The target is the TnpV protein from Eubacterium.

Target sequence: MNITYSQQGDYLLPDLTVPEEMPMPQGRYASLRKTYLMQHHYGLYLNLLTQGKLNAHLTEIQETASRRMAQIIRQMMEIEDVSETLKANNPMKWTGLVNNIQRGAEEQILQELIYN

Starting antibody Fv, numbered sequentially along each chain: VH: QVQLQQSDAELVKPGASVKISCKASGYIFANDFIHWVKQKPEQGLEWIGYIELDDGSTKYNEKFKGKATLTADKSSSTAYMQLNSLTSEDSAVYFCKMQGLGYWGQGTTLTVSS VL: DIVMTQSQKFMSTSLGNRVSVTCKASQNVGNYLAWFQQKPGQSPKTLIYSASKRASGVPDRFTGSGSGTDFTLTINNVQSEDLAEYFCQQDQTTPLTFGGGTKLEIK

Co-folded model of the target and the binder:
Amino acid sequence: MNITYSQQGDYLLPDLTVPEEMPMPQGRYASLRKTYLMQHHYGLYLNLLTQGKLNAHLTEIQETASRRMAQIIRQMMEIEDVSETLKANNPMKWTGLVNNIQRGAEEQILQELIYN
Amino acid sequence: QVQLQQSDAELVKPGASVKISCKASGYIFANDFIHWVKQKPEQGLEWIGYIELDDGSTKYNEKFKGKATLTADKSSSTAYMQLNSLTSEDSAVYFCKMQGLGYWGQGTTLTVSS
Amino acid sequence: DIVMTQSQKFMSTSLGNRVSVTCKASQNVGNYLAWFQQKPGQSPKTLIYSASKRASGVPDRFTGSGSGTDFTLTINNVQSEDLAEYFCQQDQTTPLTFGGGTKLEIK
């Protein structure tokens, strides 16, 4: 393994890479999870990376987050009676409910899957 | 209100293919996931895979790669599962299930008989 | 694969009683756990998602609890229509996997 280094503030840090079995997933939650691990759980990040399991982990995070977002949003829209009829009759209320539901769902997913 | 209606039971010969449909009504078909689940008599439930309705992305249980192919048609609000190279081990009831509200289709019984 | 274990295959109870169905995951699944009810000859019906949240139209006598690896579905004030098989399923890691089921009989 050839090791290169890069400047991070006042420190010179090793650039560590290994071959991955899977491609890097492209998605918001995969990106946020990777950044969080690098910043707050660097030991776990390196462990996953050196075992060739990082991209698999990030893929599972992205996929699980997407399914849970769909689930939470649909359940909350049913509870709040968010419908095409509401959109037609009261578009300002519809927009407010949709925005609140989407924000609440994402906050839940971030706490459950991303920032732990 | 959302309902999932599956196609009728199938009786087919070994080596054939079958395409099972799952039509959603009452909701916008996009922004959700359709899962497929296999159930044999006196056996548990097996997850086959899902299709993401907004872009057609799929995920399969490795056990069913090559056996099952998942597709969807947004214009008809219908998801499909094709099963290939059928054997008696494929005889089962197959369900579709919506991720969002958790509704299940009524099931499609597949019988593979020589 | 994450193995979901329901140690009780059969349970028997009387009307009005409280019964608890358990489910154990072979590894941590957080709260990504659902419970389904399947009556004879019918498709499954979703009772609980996210370990503890009731699906729409599910009576409040059904409650889900637990997180991580140990989960419980509790049915209070058991009714005759609760005669069914109950399955857990984890939704944390693919392949998604189901418990073996618990058949509830009512005396």

Every structure and binding effect described here is a computed prediction, with no measurement behind it.

## Variant 1: heavy F33H

Heavy Phe33, in CDR-H1, rests against target Ser66, Arg67 and Ala70, and F33H replaces it with histidine. The result is a large predicted loss. No reliable binding arrangement emerges, so there are no new contacts to inspect. A smaller, more polar ring probably makes a poorer cover for the alanine and the hydrocarbon stem of the arginine.

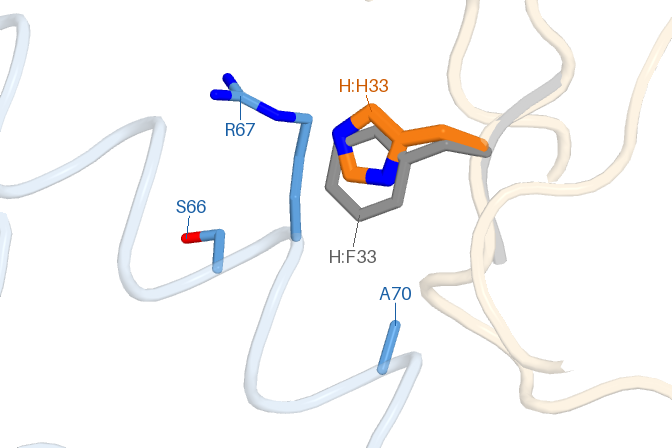
Heavy F33H overlaid on the earlier pose beside target Ser66, Arg67 and Ala70, with the old side chain gray, the new one orange and target residues blue. These views use one predicted model apiece and draw its polar contacts as dashes; the text goes by what most predictions agree on, which may be fewer bonds.

## Variant 2: heavy G100Q and light N31E

Heavy Gly100, in CDR-H3, hydrogen-bonds through its backbone to target Gln75, while light Asn31, in CDR-L1, hydrogen-bonds to target Arg68 and Glu112. Changing them to glutamine and glutamate brings a large predicted loss, and the antibody's placement becomes uncertain. The glutamine may lack room, or the glutamate may repel Glu112. A paired edit cannot separate these explanations.

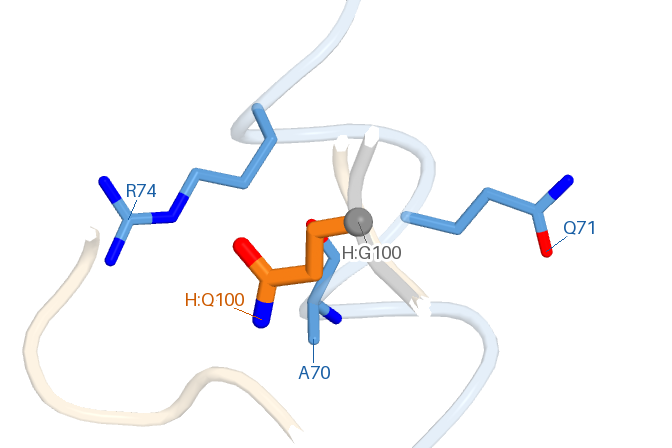
Heavy G100Q on the earlier pose, with target Ala70, Gln71 and Arg74.

## Variant 3: heavy Q99A and light T94Y

Q99A shortens heavy Gln99, a CDR-H3 residue lying against target Arg67. T94Y enlarges light Thr94, in CDR-L3, whose backbone and side chain hydrogen-bond to target Glu60. Together they cause a large predicted loss, with no dependable pose. Alanine may leave a gap beside Arg67, and tyrosine may hold its hydroxyl too far out to stand in for threonine's.

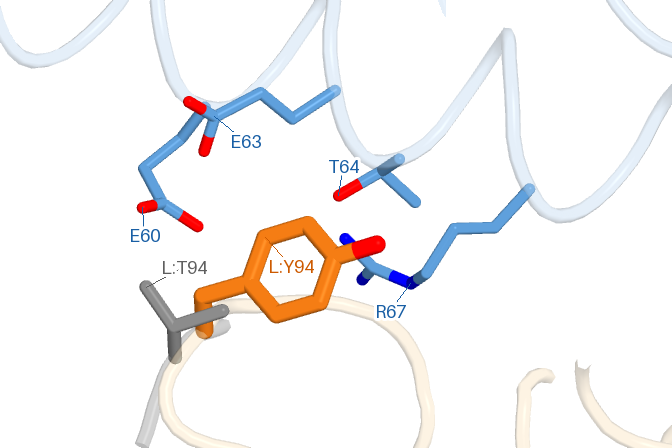
Light T94Y on the earlier pose, near target Glu60, Glu63, Thr64 and Arg67.

## Variant 4: heavy L101I and light K53L

Heavy Leu101, in CDR-H3, touches target Arg74, Gln75 and Glu78 and becomes isoleucine. Light Lys53, in CDR-L2, has no lasting target contact and becomes leucine. A predicted loss follows, and the docking is unresolved. Isoleucine branches closer to the backbone than leucine and may fit less well, though removing the lysine's charge could also matter.

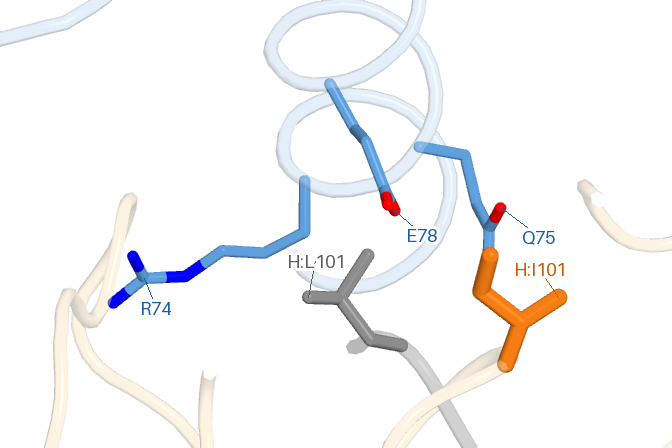
Heavy L101I overlaid on the earlier pose among target Arg74, Gln75 and Glu78.

## Variant 5: heavy G100Y

Here tyrosine replaces heavy Gly100, the backbone partner of target Gln75, with no accompanying edit. The predicted loss is large, and the model finds no convincing placement. This time the effect belongs to one position. Glycine has no side chain and allows unusual backbone angles, so it probably lets the loop lie close to the target helix in a way tyrosine cannot.

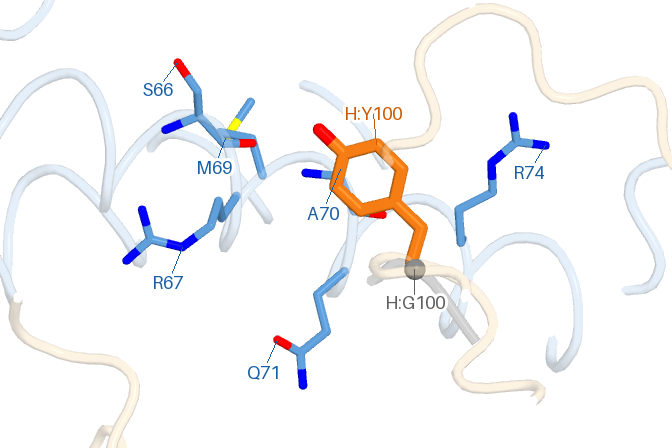
Heavy G100Y on the earlier pose, with target Ser66, Arg67, Met69, Ala70, Gln71 and Arg74.

## Variant 6: heavy L101W and light D91Y

Tryptophan replaces heavy Leu101, which lies against target Arg74, Gln75 and Glu78. Tyrosine replaces light Asp91, in CDR-L3, which holds target Arg67 through a salt bridge and a backbone hydrogen bond. The pair produces a large predicted loss and no trustworthy complex. Tyrosine cannot form that salt bridge, and either ring may crowd the interface.

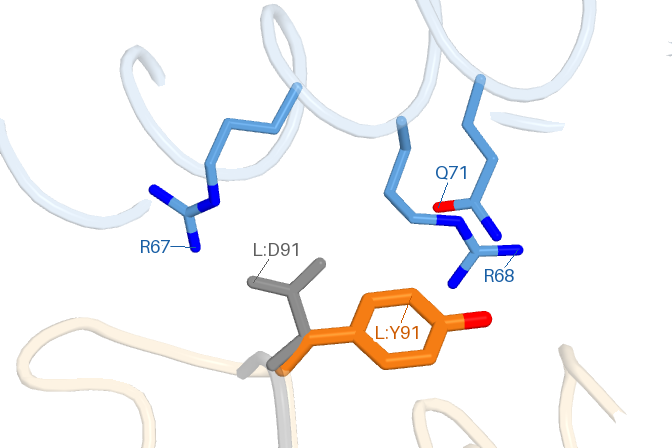
Light D91Y on the earlier pose, beside target Arg67, Arg68 and Gln71.

## Variant 7: light N31S

Light Asn31 hydrogen-bonds to target Arg68 and Glu112, and N31S substitutes the shorter serine. This gives a predicted gain and becomes the best design so far. Ser31 only grazes Glu112, while light Thr93 now rests against target Glu60. The contacts do not readily explain the gain, although a smaller residue may let the light chain settle more comfortably. Later variants carry Ser31.

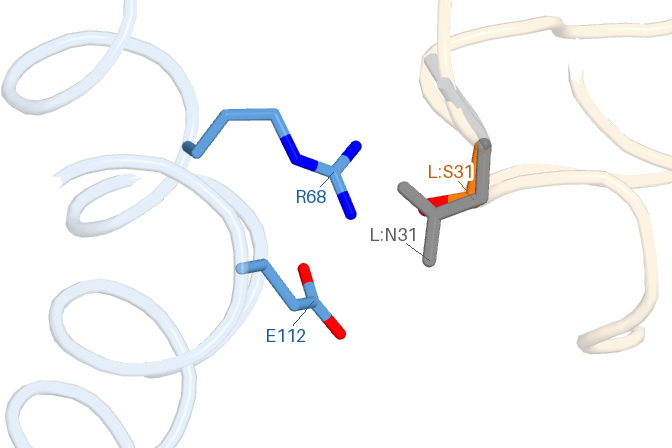
Light N31S with target Arg68 and Glu112.

## Variant 8: light Q92E

Light Gln92, in CDR-L3, makes a backbone hydrogen bond to target Thr64. Q92E keeps its shape but adds a negative charge. The model returns a large predicted loss and cannot settle on a pose. Glutamate has the same backbone atoms, so the likely trouble is the charge, which may be costly to bury or may repel the neighboring light Asp91.

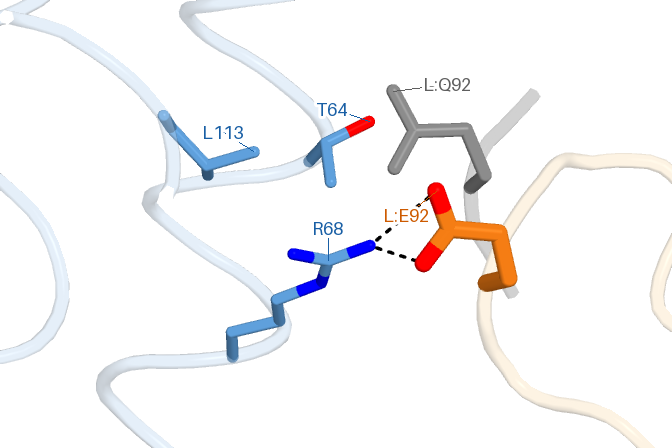
Light Q92E near target Thr64, Arg68 and Leu113.

## Variant 9: heavy I28V and G100F

Heavy Ile28, in CDR-H1, and heavy Gly100 make backbone hydrogen bonds to target Arg74 and Gln75, respectively. With valine and phenylalanine in their places, there is a large predicted loss and no well-defined complex. Phenylalanine resembles the tyrosine tested alone at position 100, making it the likelier cause, but the valine's share is unknown.

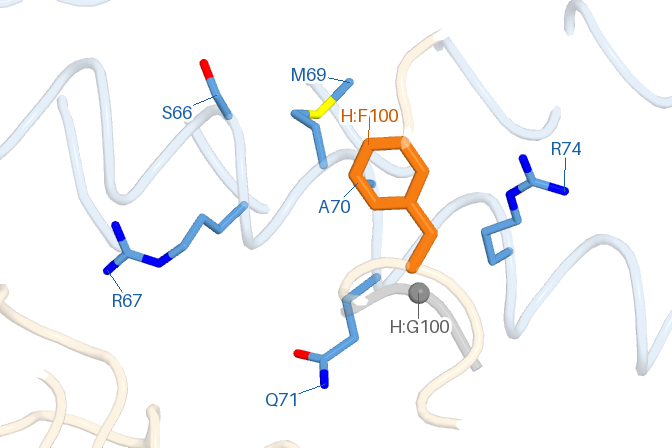
Heavy G100F overlaid on the earlier pose, with target Ser66, Arg67, Met69, Ala70, Gln71 and Arg74.

## Variant 10: heavy I28H and G100T

The same backbone partners of target Arg74 and Gln75 now become histidine and threonine. Again the predicted loss is large and the binding arrangement uncertain. Threonine is much smaller than an aromatic residue, so even a modest side chain may be too much at heavy position 100. The histidine could also contribute.

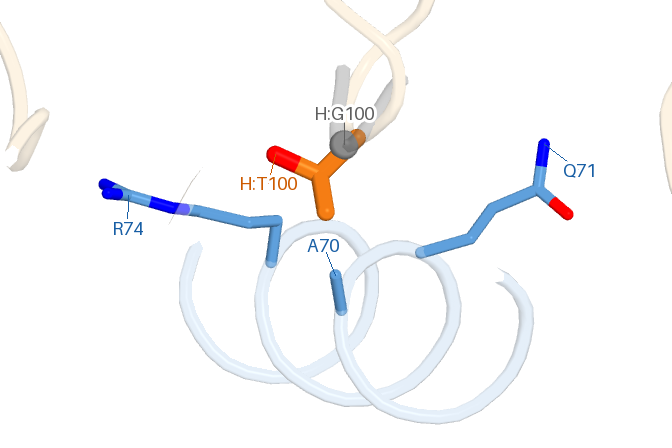
Heavy G100T on the earlier pose, beside target Ala70, Gln71 and Arg74.

## Variant 11: heavy Y27M

Heavy Tyr27, in CDR-H1, leans on target Arg74, and Y27M exchanges its ring for a flexible methionine. Predicted binding is essentially unchanged, so the edit is not kept.

The pose nevertheless shifts. Met27 reaches target Val82, Ser83 and Glu84, and its backbone hydrogen-bonds to Arg74. Heavy Phe29 meets target Arg74 and Met77, and heavy Gln99 hydrogen-bonds to target Gln71. Meanwhile, heavy Ile28 and Ala30 give up their backbone bonds to Arg74, and light Tyr32 leaves target Thr64. These exchanges seem to cancel.

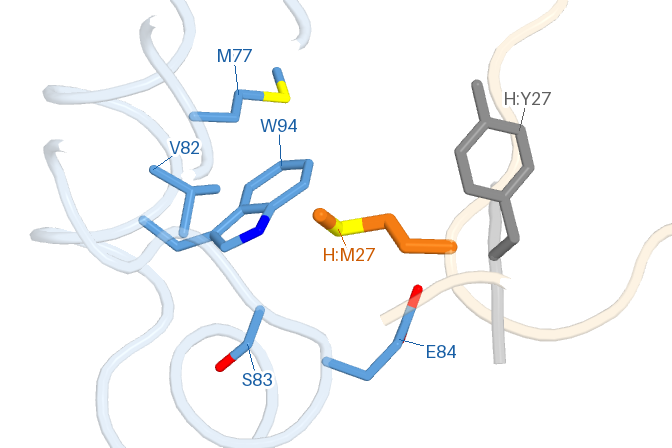
Heavy Y27M, with the old binder laid onto the new pose, near target Met77, Val82, Ser83, Glu84 and Trp94.

## Variant 12: heavy G100D and light S50L

Aspartate replaces heavy Gly100, whose backbone bonds to target Gln75. Leucine replaces light Ser50, in CDR-L2, which hydrogen-bonds to target Arg68. The outcome is a large predicted loss, without a credible pose. Aspartate may run into the same shortage of space inferred for other residues at position 100, and leucine lacks serine's hydroxyl. Either could be responsible.

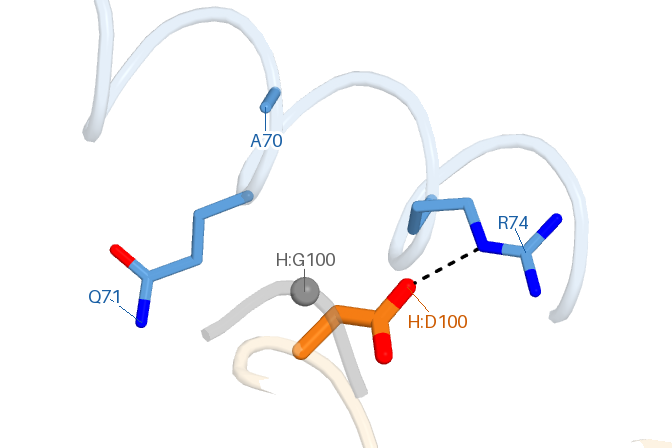
Heavy G100D with target Ala70, Gln71 and Arg74.

## Variant 13: heavy Y27M and light Y49F

Methionine again replaces heavy Tyr27, which touches target Arg74. Alongside it, Y49F removes the hydroxyl from light Tyr49, a framework residue against target Gln71 and Gln75. The combination yields a predicted gain, and both edits enter the best design so far.

The pose shifts, with Met27 against target Met77, Ser83 and Glu84 and its backbone bonded to Arg74. Phe49 touches target Gln75 and Ile79. Heavy Phe29 again meets Arg74 and Met77, and heavy Gln99 bonds to Gln71, while heavy Ile28, Ala30 and Gly100 lose their backbone bonds to the target. Since Y27M alone was neutral, Y49F appears to help in this setting, perhaps because a less polar ring suits Ile79.

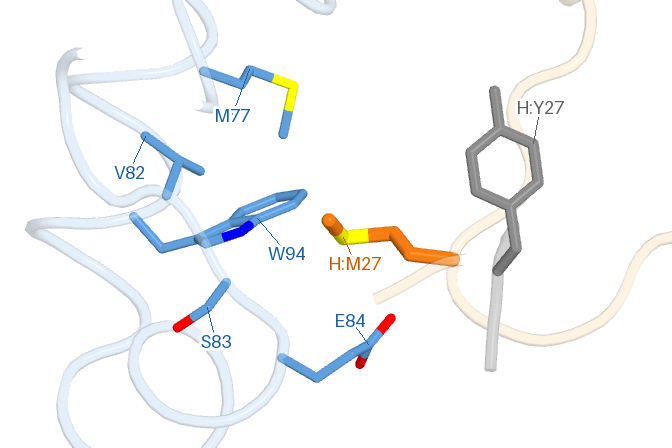
Heavy Y27M, with the old binder overlaid on the new pose, beside target Met77, Val82, Ser83, Glu84 and Trp94.

## Variant 14: heavy Y50F

Heavy Tyr50, in CDR-H2, lies against target Arg67, and Y50F removes its hydroxyl. The prediction shows no appreciable change, and tyrosine stays. Phe50 makes the same contact, suggesting that the aromatic ring does the work here.

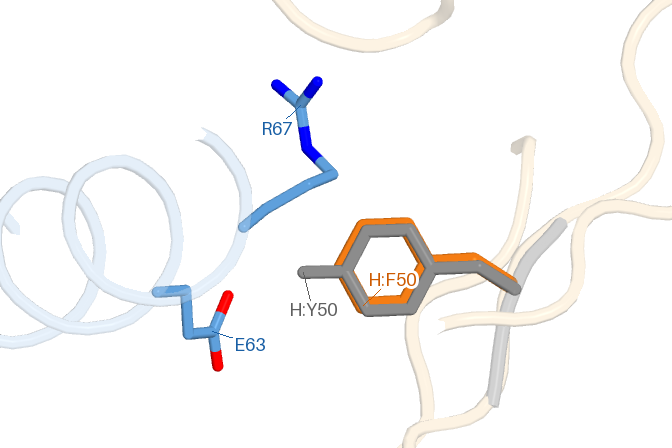
Heavy Y50F near target Glu63 and Arg67.

## Variant 15: heavy Q99E

Heavy Gln99 now touches target Arg67, Ala70 and Gln71 and hydrogen-bonds to Gln71. Q99E turns its amide into a carboxylate. A predicted gain makes this the best design so far.

Glu99 keeps the Gln71 bond and adds a salt bridge to Arg67, though it no longer touches Ala70. Light Asp91 gains a salt bridge and a backbone bond to target Arg68, and heavy Met27 gains a backbone bond to target Glu84. Packing is lost between Met27 and target Met77, and between light Tyr32 and target Glu112. The likely benefit is charge pairing with little change of shape. Unlike light Q92E, this edit demonstrably gives the new acid a positive partner in the model.

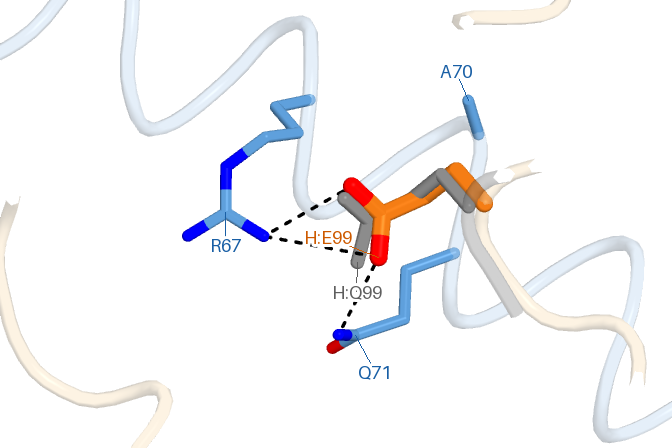
Heavy Q99E with target Arg67, Ala70 and Gln71.

## Variant 16: heavy E99R

Heavy Glu99 forms a salt bridge with target Arg67 and a hydrogen bond with Gln71. E99R reverses the charge and lengthens the side chain. It incurs a large predicted loss, leaving the pose undetermined. Repulsion from Arg67, possibly with crowding, is the likely cause and fits the preference for glutamate over glutamine.

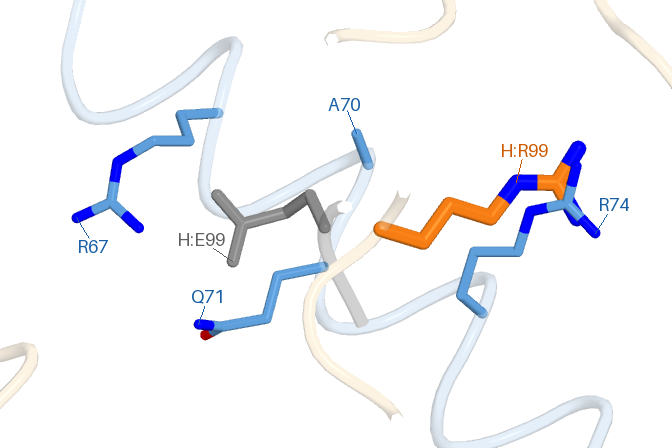
Heavy E99R on the earlier pose, among target Arg67, Ala70, Gln71 and Arg74.

## Variant 17: light F49Y

Light Phe49 rests on target Gln75 and Ile79, and F49Y restores the original hydroxyl. Predicted binding stays about level, so phenylalanine is retained. Tyr49 touches Gln75 but not Ile79, and light Asp91 gains a backbone bond to target Arg67. Any advantage of phenylalanine therefore seems to depend on the surrounding design.

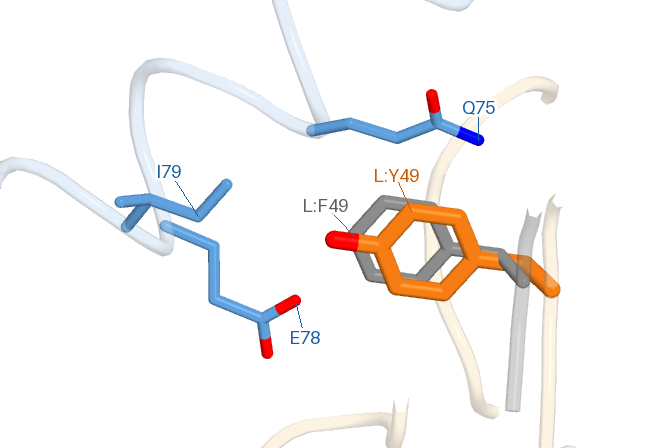
Light F49Y beside target Gln75, Glu78 and Ile79.

## The resulting design

The overall best is variant 15, which carries heavy Y27M and Q99E with light N31S and Y49F. It shows a large predicted gain over the start, and its interface is modelled with confidence.

Final sequence: VH: QVQLQQSDAELVKPGASVKISCKASGMIFANDFIHWVKQKPEQGLEWIGYIELDDGSTKYNEKFKGKATLTADKSSSTAYMQLNSLTSEDSAVYFCKMEGLGYWGQGTTLTVSS VL: DIVMTQSQKFMSTSLGNRVSVTCKASQNVGSYLAWFQQKPGQSPKTLIFSASKRASGVPDRFTGSGSGTDFTLTINNVQSEDLAEYFCQQDQTTPLTFGGGTKLEIK

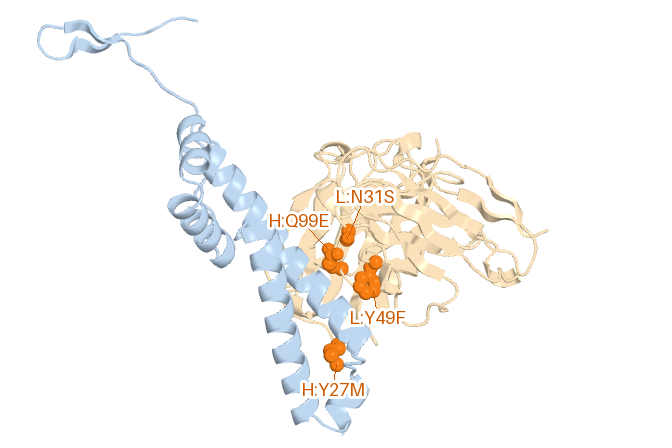
The whole final complex, with the target pale blue, the binder pale orange and side chains that differ from the start as orange spheres.

## What this target wants

The predictions favor acidic side chains facing the target's helical arginines. Heavy Glu99 pairs with Arg67, light Asp91 with Arg67 and Arg68, and heavy Asp32 with Arg74. Of these, only position 99 is tested by single edits. The target's acidic residues take complementary partners: heavy Lys59 pairs with Glu60 and Glu63, and light Tyr32 hydrogen-bonds to Glu112.

Nonpolar packing surrounds these charges. The models favor phenylalanine at heavy 33, over target Ser66, Arg67 and Ala70, and accept either tyrosine or phenylalanine at heavy 50 and light 49. Heavy Phe29 and Leu101 cover Arg74, while heavy Met27 reaches Ser83, Glu84 and Trp94, though it brings no predicted gain alone. At light 31, the small serine is preferred to asparagine.

The predictions argue against histidine at heavy 33, a positive charge at heavy 99 and an acid at light 92. They also favor keeping glycine at heavy 100, where every variant with a side chain brings a large predicted loss, although only tyrosine is tested alone.